Changing a minibinder against a tail assembly chaperone

The target was a tail assembly chaperone: MGLRKTFKTDRNAEIDGVEVEVSVNDHNGKPIKIRIARMSASNKRYTKELNRVTKPHQSAIQNDAMDNDLARKMLQEVFVDTILLDWENLPKSELTGDDKDTELLEFSRDNALALFAELPDLYDDWEARANKAAAFREKEKEAAAKN

The starting minibinder was: DDDDDDRDLFITLLYIKVRLDLRRIYRELASSGSGGLSPEEFFELVLESMGFEDFFYSYFDDADDEDAEEELKSLIRRMVARFLRKVQ

Predicted structure:
């Protein structure tokens, strides 16, 4: 049935994601890793949320009138809510700047958004990785189909 | 159709990403004293900065790709030209 085909396919894509090593925890020498879903047209959770947040501002966006800080914040929130699935070994000191904060930062929406606010270029780096992961998955699928 | 709505959505995303990158690139060039880039050189920096190949592959079908890719590049060129007229 059409409904079953549509919904079953997208759930698996949204859950699995890929693991990416993004840095090293200076306190233990082990990698900081994130898990990210596909950032692409095939990710319906992402595209649905992107549509929901941008639609009220579509006229302002198309007329080059949207506030840049609002635009950046919308993209960060969509990313945290639909693409960023987990992290491992991320020390609290990355958020606080205090070397004594060696305990691990809990993965949460609020903590992710706070990291992006504290480290302005971090979002751009992680977004680029999520775009590359999506492109890589498409190229692997095409290569597998050939042999 | 849902596919048509998704295309408009990704054009909207393109507007946002290009706008943010243009302003950042212009600010960085102005602060470094590297003024005098041609509109075409500016356009190439925007494509590189936004990762246009990955963007296009991620959001747009590969059917008739060269025509669709050139249409998007033409749109970006117009955005760059409009931006440069405003700041000059």
């Amino acid at each position: 049935m059409g409904l079953r085909k549509t919904f079953k396919t997208d759930r698996n894509a949204e859950i699995d994601g890929v693991e990416v090593e993004v840095s090293v925890n200076d306190h233990n020498g082990k990698p900081i890793k994130i898990r990210i879903a596909r950032m692409s047209a095939s990710n319906k959770r992402y595209t649905k949320e992107l549509n929901r947040v941008t639609k009220p501002h579509q006229s302002a966006i198309q007329n080059d009138a949207m506030d840049n800080d609002l635009a950046r914040k919308m993209l960060q929130e969509v990313f945290v809510d639909t693409i960023l699935l987990d992290w491992e070994n991320l020390p609290k000191s990355e958020l606080t700047g205090d070397d004594k904060d060696t305990e691990l930062l809990e993965f949460s929406r609020d903590n992710a958004l706070a990291l992006f606010a504290e480290l302005p270029d971090l979002y751009d780096d992680w977004e680029a990785r999520a775009n590359k992961a999506a492109a890589f998955r498409e190229k692997e699928k095409e290569a597998a189909a050939k042999n | 159709d849902d596919d048509d709505d998704d295309r408009d959505l990704f054009i909207t995303l393109l507007y946002i990403k290009v706008r943010l990158d243009l302003r950042r690139i212009y600010r960085e060039l102005a602060s470094s004293g590297s003024g005098g880039l041609s509109p075409e050189e500016f356009f190439e920096l925007v494509l590189e900065s936004m990762g246009f190949e990955d963007f296009f592959y991620s959001y747009f079908d590969d059917a008739d790709d060269e025509d669709a890719e050139e249409e998007l590049k033409s749109l970006i060129r117009r955005m760059v030209a409009r931006f440069l007229r405003k700041v000059q």

All structures and outcomes were computed, not measured, with each effect drawn from a comparison of predicted interfaces.

The first mutant made the binder changes p.Leu13Trp, p.Arg19Asn and p.Ser58His, and was predicted to bind far less strongly than the starting design, which remained the incumbent. Trp13 still met target Leu50, Asn19 kept only a hydrogen bond to target Asn68, and His58 touched target Ala41 but not Ser40. The binder shifted, perhaps to accommodate the larger rings.

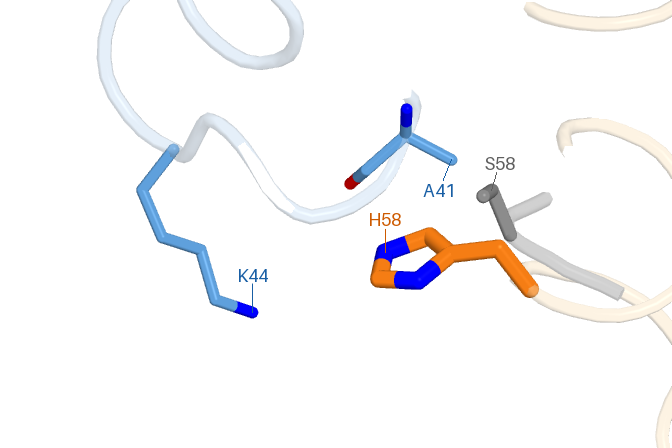
The change p.Ser58His near target Ala41 and Lys44, with the old binder overlaid on the new pose, the old side chain gray, the new orange and target residues blue. These views use one predicted model apiece and draw its polar contacts as dashes; the text follows the consensus of the predictions, so the two can differ.

Judged against the incumbent, the modelled hold of p.Leu9Val, p.Leu13Ile and p.Arg19Gln was far looser. Gln19 lost the salt bridge to target Asp64. Val9 and Ile13 kept their partners around target Leu50, but side chains branching so near the backbone may have fitted this helix poorly.

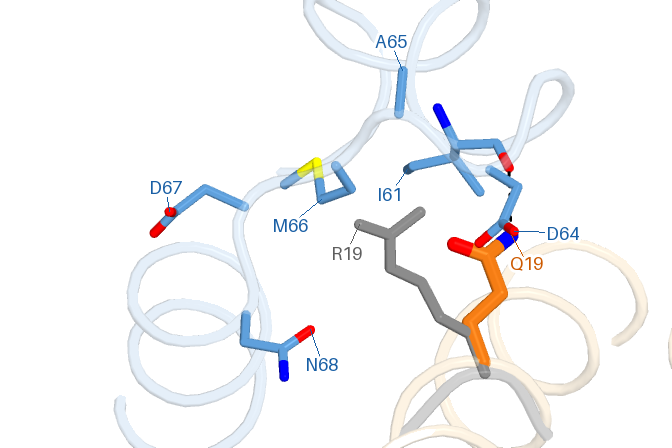
The change p.Arg19Gln near target Ile61, Asp64 and Asn68.

The predicted verdict on p.Tyr15Gln, p.Arg24Lys and p.Tyr57Glu was improved binding, and this mutant became the incumbent. Where Arg24 had lacked a steady partner, Lys24 formed salt bridges with target Asp121 and Asp124. Binder position 15 traded target Gln62 for Ile61, and position 57 let go of target Glu138. The new charge pairing plausibly helped, though no change was tested alone.

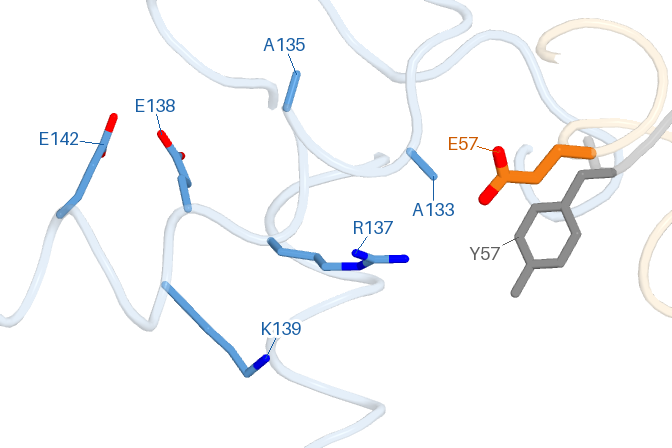
The change p.Tyr57Glu near target Ala133, Arg137 and Glu138.

The mutant with p.Gln15Lys, p.Ile16Val and p.Val80Thr was predicted to bind about as strongly as the incumbent and was not kept. Lys15 exchanged contact with target Ile61 for a hydrogen bond to Gln62. Val16, still hydrophobic, retained target Ile61 and Leu75 and added Met74, while position 80 stayed unengaged.

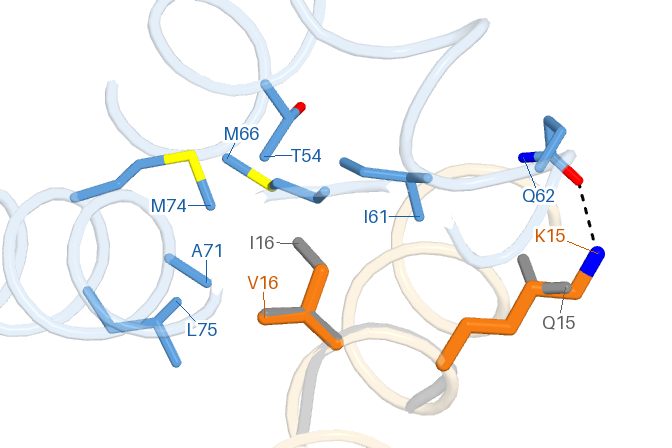
The changes p.Ile16Val and p.Gln15Lys near target Ile61, Gln62, Met74 and Leu75.

With p.Phe10Ile, p.Arg19Tyr and p.Leu20Val, the computed hold was looser than the incumbent's. Ile10 lost the phenylalanine's contacts with target Ala41 and Thr47, neutral Tyr19 could not form a salt bridge with target Asp64, and the shorter Val20 no longer reached target Asn68. Their separate costs were unresolved.

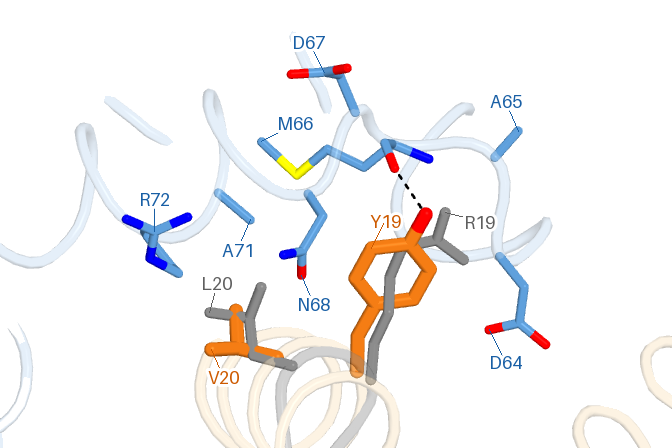
The changes p.Arg19Tyr and p.Leu20Val near target Asp64, Asn68, Ala71 and Arg72.

For p.Asp6Gln, p.Leu9Tyr and p.Asp54Tyr, the computed verdict was greatly reduced binding. Gln6 gave up the salt bridge to target Lys44, and Tyr54 leaned on target Lys132. Tyr9 still lay against target Thr47, Leu50 and Asn51, but neighboring binder Phe10 lost its contacts, suggesting that the ring fitted poorly in leucine's place.

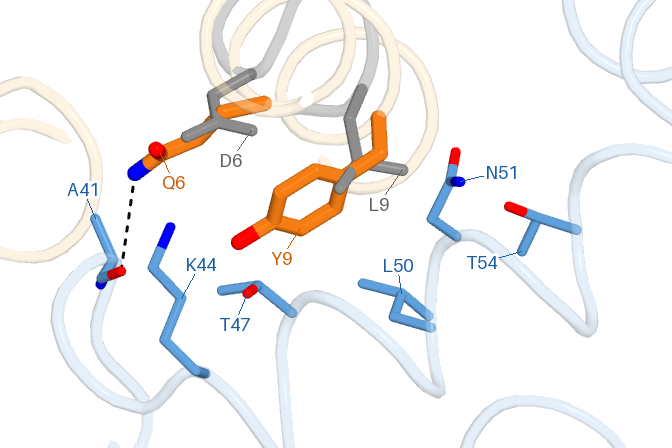
The changes p.Leu9Tyr and p.Asp6Gln near target Lys44, Thr47, Leu50 and Asn51.

The mutant with p.Ser58Ala, p.Tyr59Trp and p.Leu84Val was predicted to bind more strongly than the incumbent and replaced it. Tyr59 had hydrogen-bonded to target Tyr46; Trp59 instead spread across target Ala41, Tyr46, Thr47 and Leu50, while binder Phe10 lost its contacts there. Ala58 lost a hydrogen bond to target Asn131 but kept the backbone one to Ala41, and Val84 had no steady partner. Tryptophan's broader nonpolar face was a likely, though unproven, source of the gain.

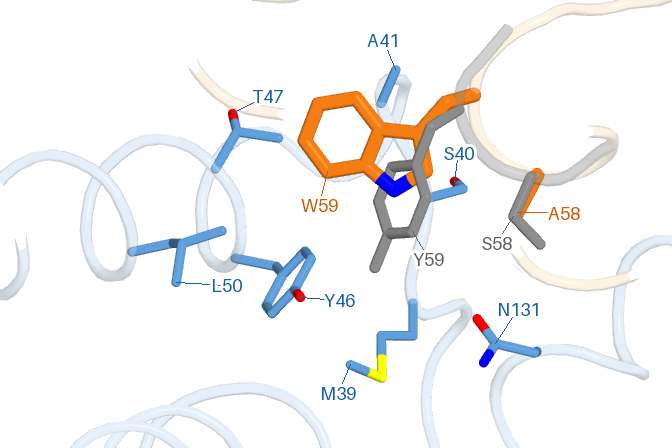
The changes p.Tyr59Trp and p.Ser58Ala near target Ala41, Tyr46, Thr47 and Leu50.

Against this new incumbent, the expected hold of p.Asp6Lys, p.Arg7Lys and p.Met79Arg was neither clearly firmer nor looser, so they were dropped. Lys6 touched target Ala41 instead of pairing with Lys44, and Lys7 had no lasting contact. Arg79 turned methionine's faint contact with target Asp64 into a salt bridge and hydrogen-bonded to the target backbone at Ile61 and Gln62.

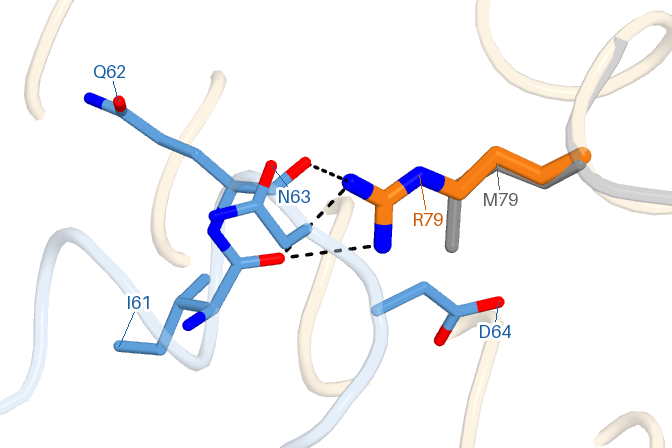
The change p.Met79Arg near target Ile61, Gln62, Asn63 and Asp64.

The modelled verdict on p.Asp5Ala, p.Leu29Asn and p.Met79Arg was essentially unchanged binding, and the incumbent stayed. Binder positions 5 and 29 had no steady partners before or after. Arg79 repeated its new bonds, this time with binder Asp6 intact, suggesting that they added little, perhaps because water competes well for polar groups.

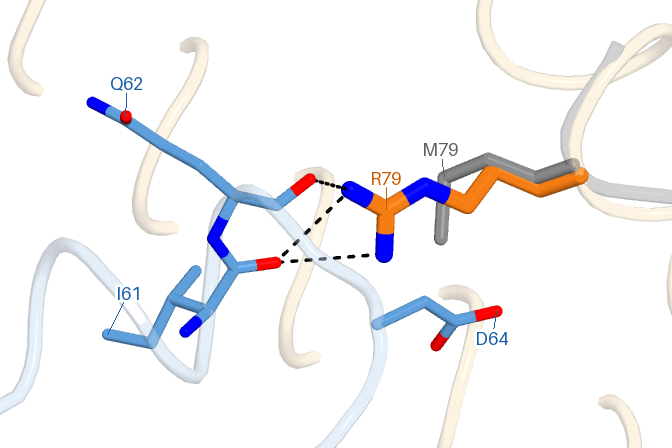
The change p.Met79Arg near target Ile61, Gln62 and Asp64.

With p.Asp6Lys, p.Leu9Ala and p.Asp54Trp, the predicted hold was much looser than the incumbent's. Trp54 gained contact with target Lys132 and Ala135, but both Ala9 and binder Leu13 lost target Leu50. Since Lys6 had been tolerated earlier, the missing leucine packing was a likelier cause, although Trp54 could have contributed.

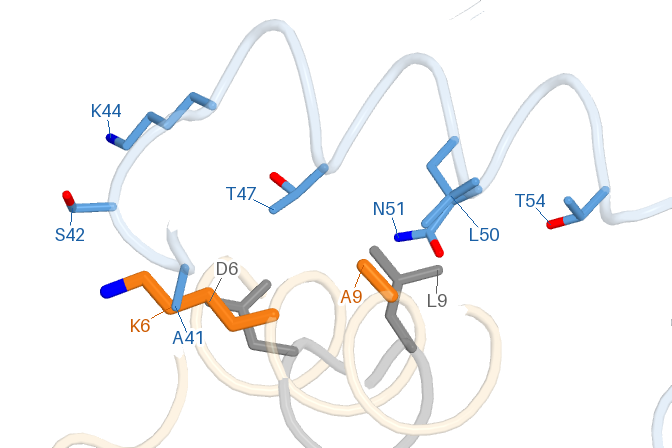
The changes p.Leu9Ala and p.Asp6Lys near target Ala41, Lys44, Thr47 and Leu50.

The predicted verdict on p.Arg19Leu, p.Arg23Asn and p.Phe55Leu was roughly unchanged binding, leaving the incumbent in place. Leu19 rested against target Asp64 without arginine's salt bridge or hydrogen bonds, so that network appeared dispensable. Asn23 only grazed target Asn68, and Leu55 kept target Asn131 while losing Glu127.

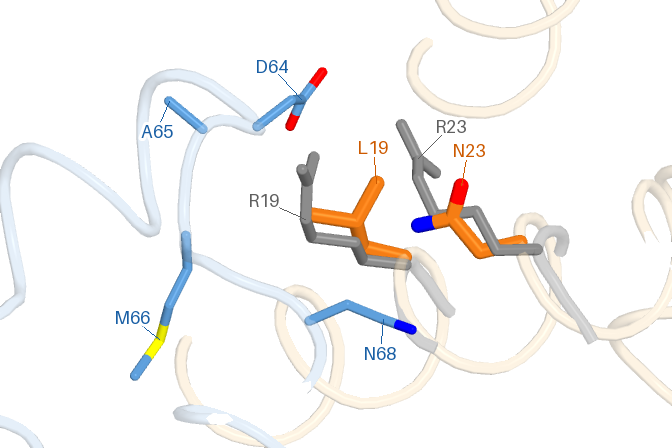
The changes p.Arg19Leu and p.Arg23Asn near target Asp64, Met66 and Asn68.

The mutant with p.Lys17Arg, p.Arg19Met and p.Arg27His was computed to bind about as strongly as the incumbent and was set aside. Arg17, still positive, preserved the salt bridges to target Asp124 and Glu127. Met19 lost its hydrogen bonds, but binder Arg23 took over those to target Met66 and Asn68. His27 removed a like-charge encounter with target Arg72, without evident net benefit.

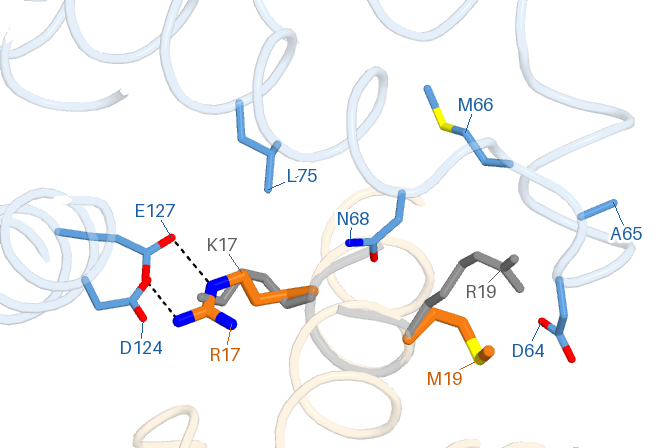
The changes p.Lys17Arg and p.Arg19Met near target Asp64, Asp124 and Glu127.

Judged against the incumbent, the modelled hold of p.Leu13Val, p.Arg27Glu and p.Phe55Asp was far looser. Phe55 had rested against target Glu127, whereas Asp55 put a negative charge beside it, probably a repulsive arrangement despite a hydrogen bond to target Asn131. The smaller Val13 still touched target Leu50, perhaps less snugly, and Glu27 found no stable partner.

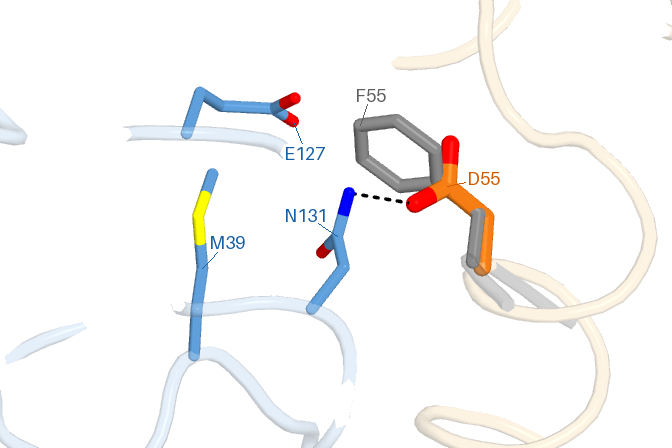
The change p.Phe55Asp near target Met39, Glu127 and Asn131.

For p.Ile16Leu, p.Arg19Phe and p.Trp59Leu, the computed verdict was reduced binding. Leu16 added target Ala71, and Phe19 replaced polar bonds with packing around target Asp64. Leu59 reached only target Ser40, giving up tryptophan's whole patch. That plausibly explained the decline, even though binder Phe10 regained target Ala41 and Thr47.

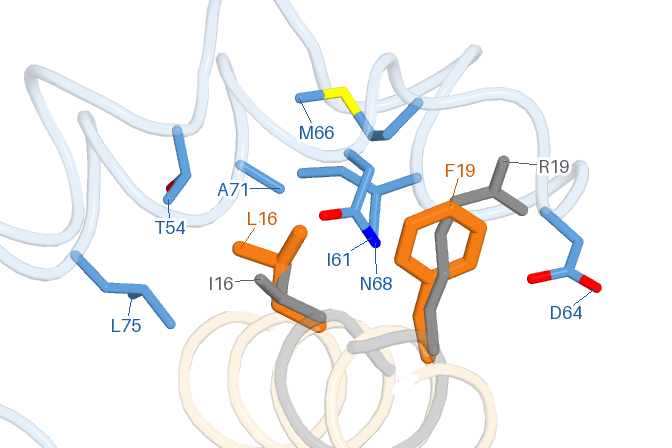
The changes p.Ile16Leu and p.Arg19Phe near target Ile61, Asp64, Ala71 and Leu75.

The mutant with p.Ile16Thr, p.Arg19His and p.Asp62Gln was expected to bind about as strongly as the incumbent and was not adopted. The smaller, more polar Thr16 kept target Leu75 but lost Ile61. His19 hydrogen-bonded to target Asp64 and Met66 without a salt bridge, and binder loop position 62 remained unengaged.

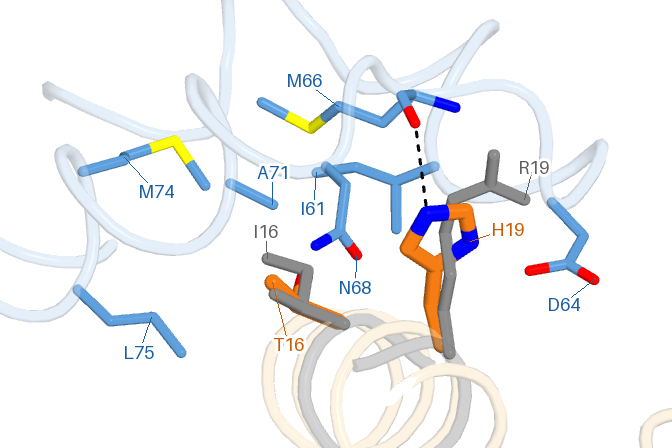
The changes p.Arg19His and p.Ile16Thr near target Ile61, Asp64, Met66 and Leu75.

With p.Leu13Ala, p.Arg19Lys and p.Arg82Ser, the predicted hold was much looser than the incumbent's. Lys19 preserved most of arginine's polar bonds, and position 82 had no steady contact either way. Ala13, however, scarcely reached target Leu50, making lost hydrophobic packing the most likely explanation.

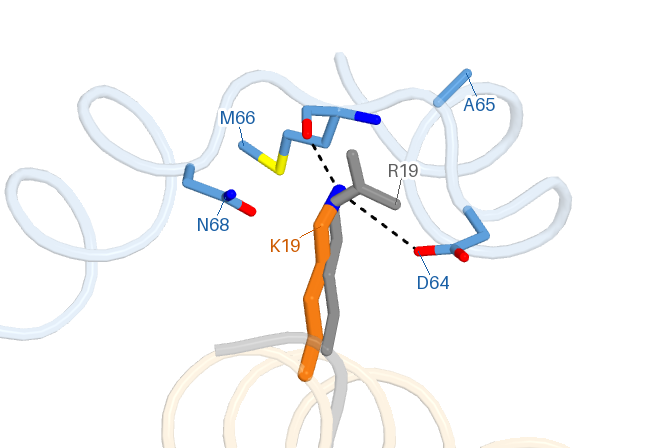
The change p.Arg19Lys near target Asp64, Met66 and Asn68.

The modelled verdict on p.Asp6Thr, p.Arg19Ala and p.Arg23Asn was essentially unchanged binding, so the incumbent stood. Thr6 lost the salt bridge to target Lys44 and Ala19 had no lasting contacts, while Asn23 gained a hydrogen bond to target Asn68. Neither Asp6 nor Arg19 therefore seemed essential to the binder.

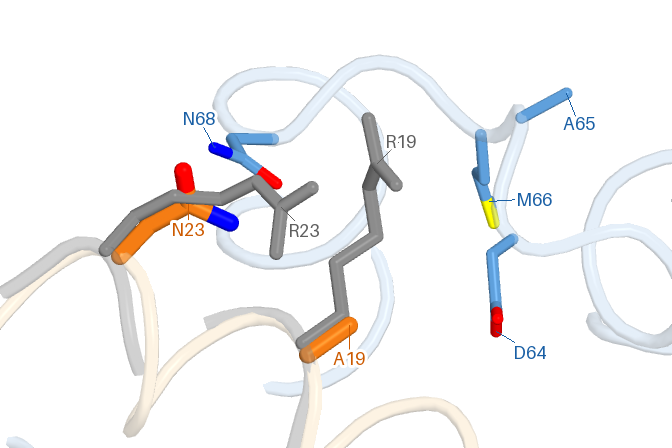
The changes p.Arg19Ala and p.Arg23Asn near target Asp64, Met66 and Asn68.

The best design carried p.Tyr15Gln, p.Arg24Lys, p.Tyr57Glu, p.Ser58Ala, p.Tyr59Trp and p.Leu84Val. It was predicted to bind better than the start, through a confidently modelled interface.

Its sequence was: DDDDDDRDLFITLLQIKVRLDLRKIYRELASSGSGGLSPEEFFELVLESMGFEDFFEAWFDDADDEDAEEELKSLIRRMVARFVRKVQ

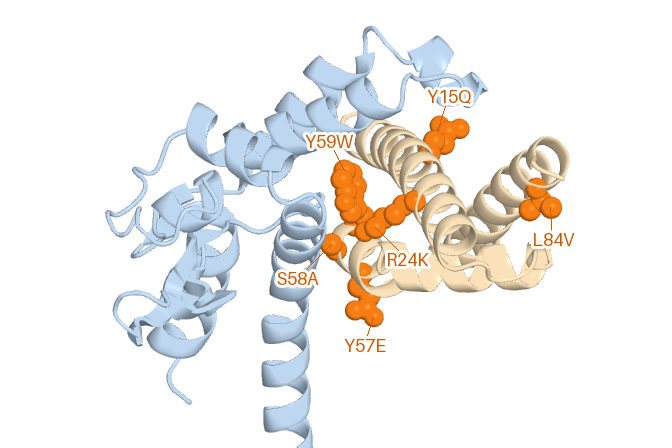
The final complex, with the target pale blue, the binder pale orange and side chains differing from the start as orange spheres.

Although changes always came in groups, the predictions consistently favored leucine at positions 9 and 13 of the binder's first helix, against target Leu50: every mutant replacing either fared far worse. On the third helix they favored a broad aromatic at 59, over target Ala41, Tyr46, Thr47 and Leu50, with a small residue at 58 and a hydrophobic one at 55. The preferred design also placed positive side chains at binder positions 17 and 24, facing target Asp121, Asp124 and Glu127.

Binder positions 6, 16 and 19 tolerated varied side chains, and extra polar bonds from position 79 brought no predicted gain. The predictions argued against reshaping either leucine, shrinking binder Trp59 or putting an acid beside target Glu127, and left large aromatics at binder position 54 suspect.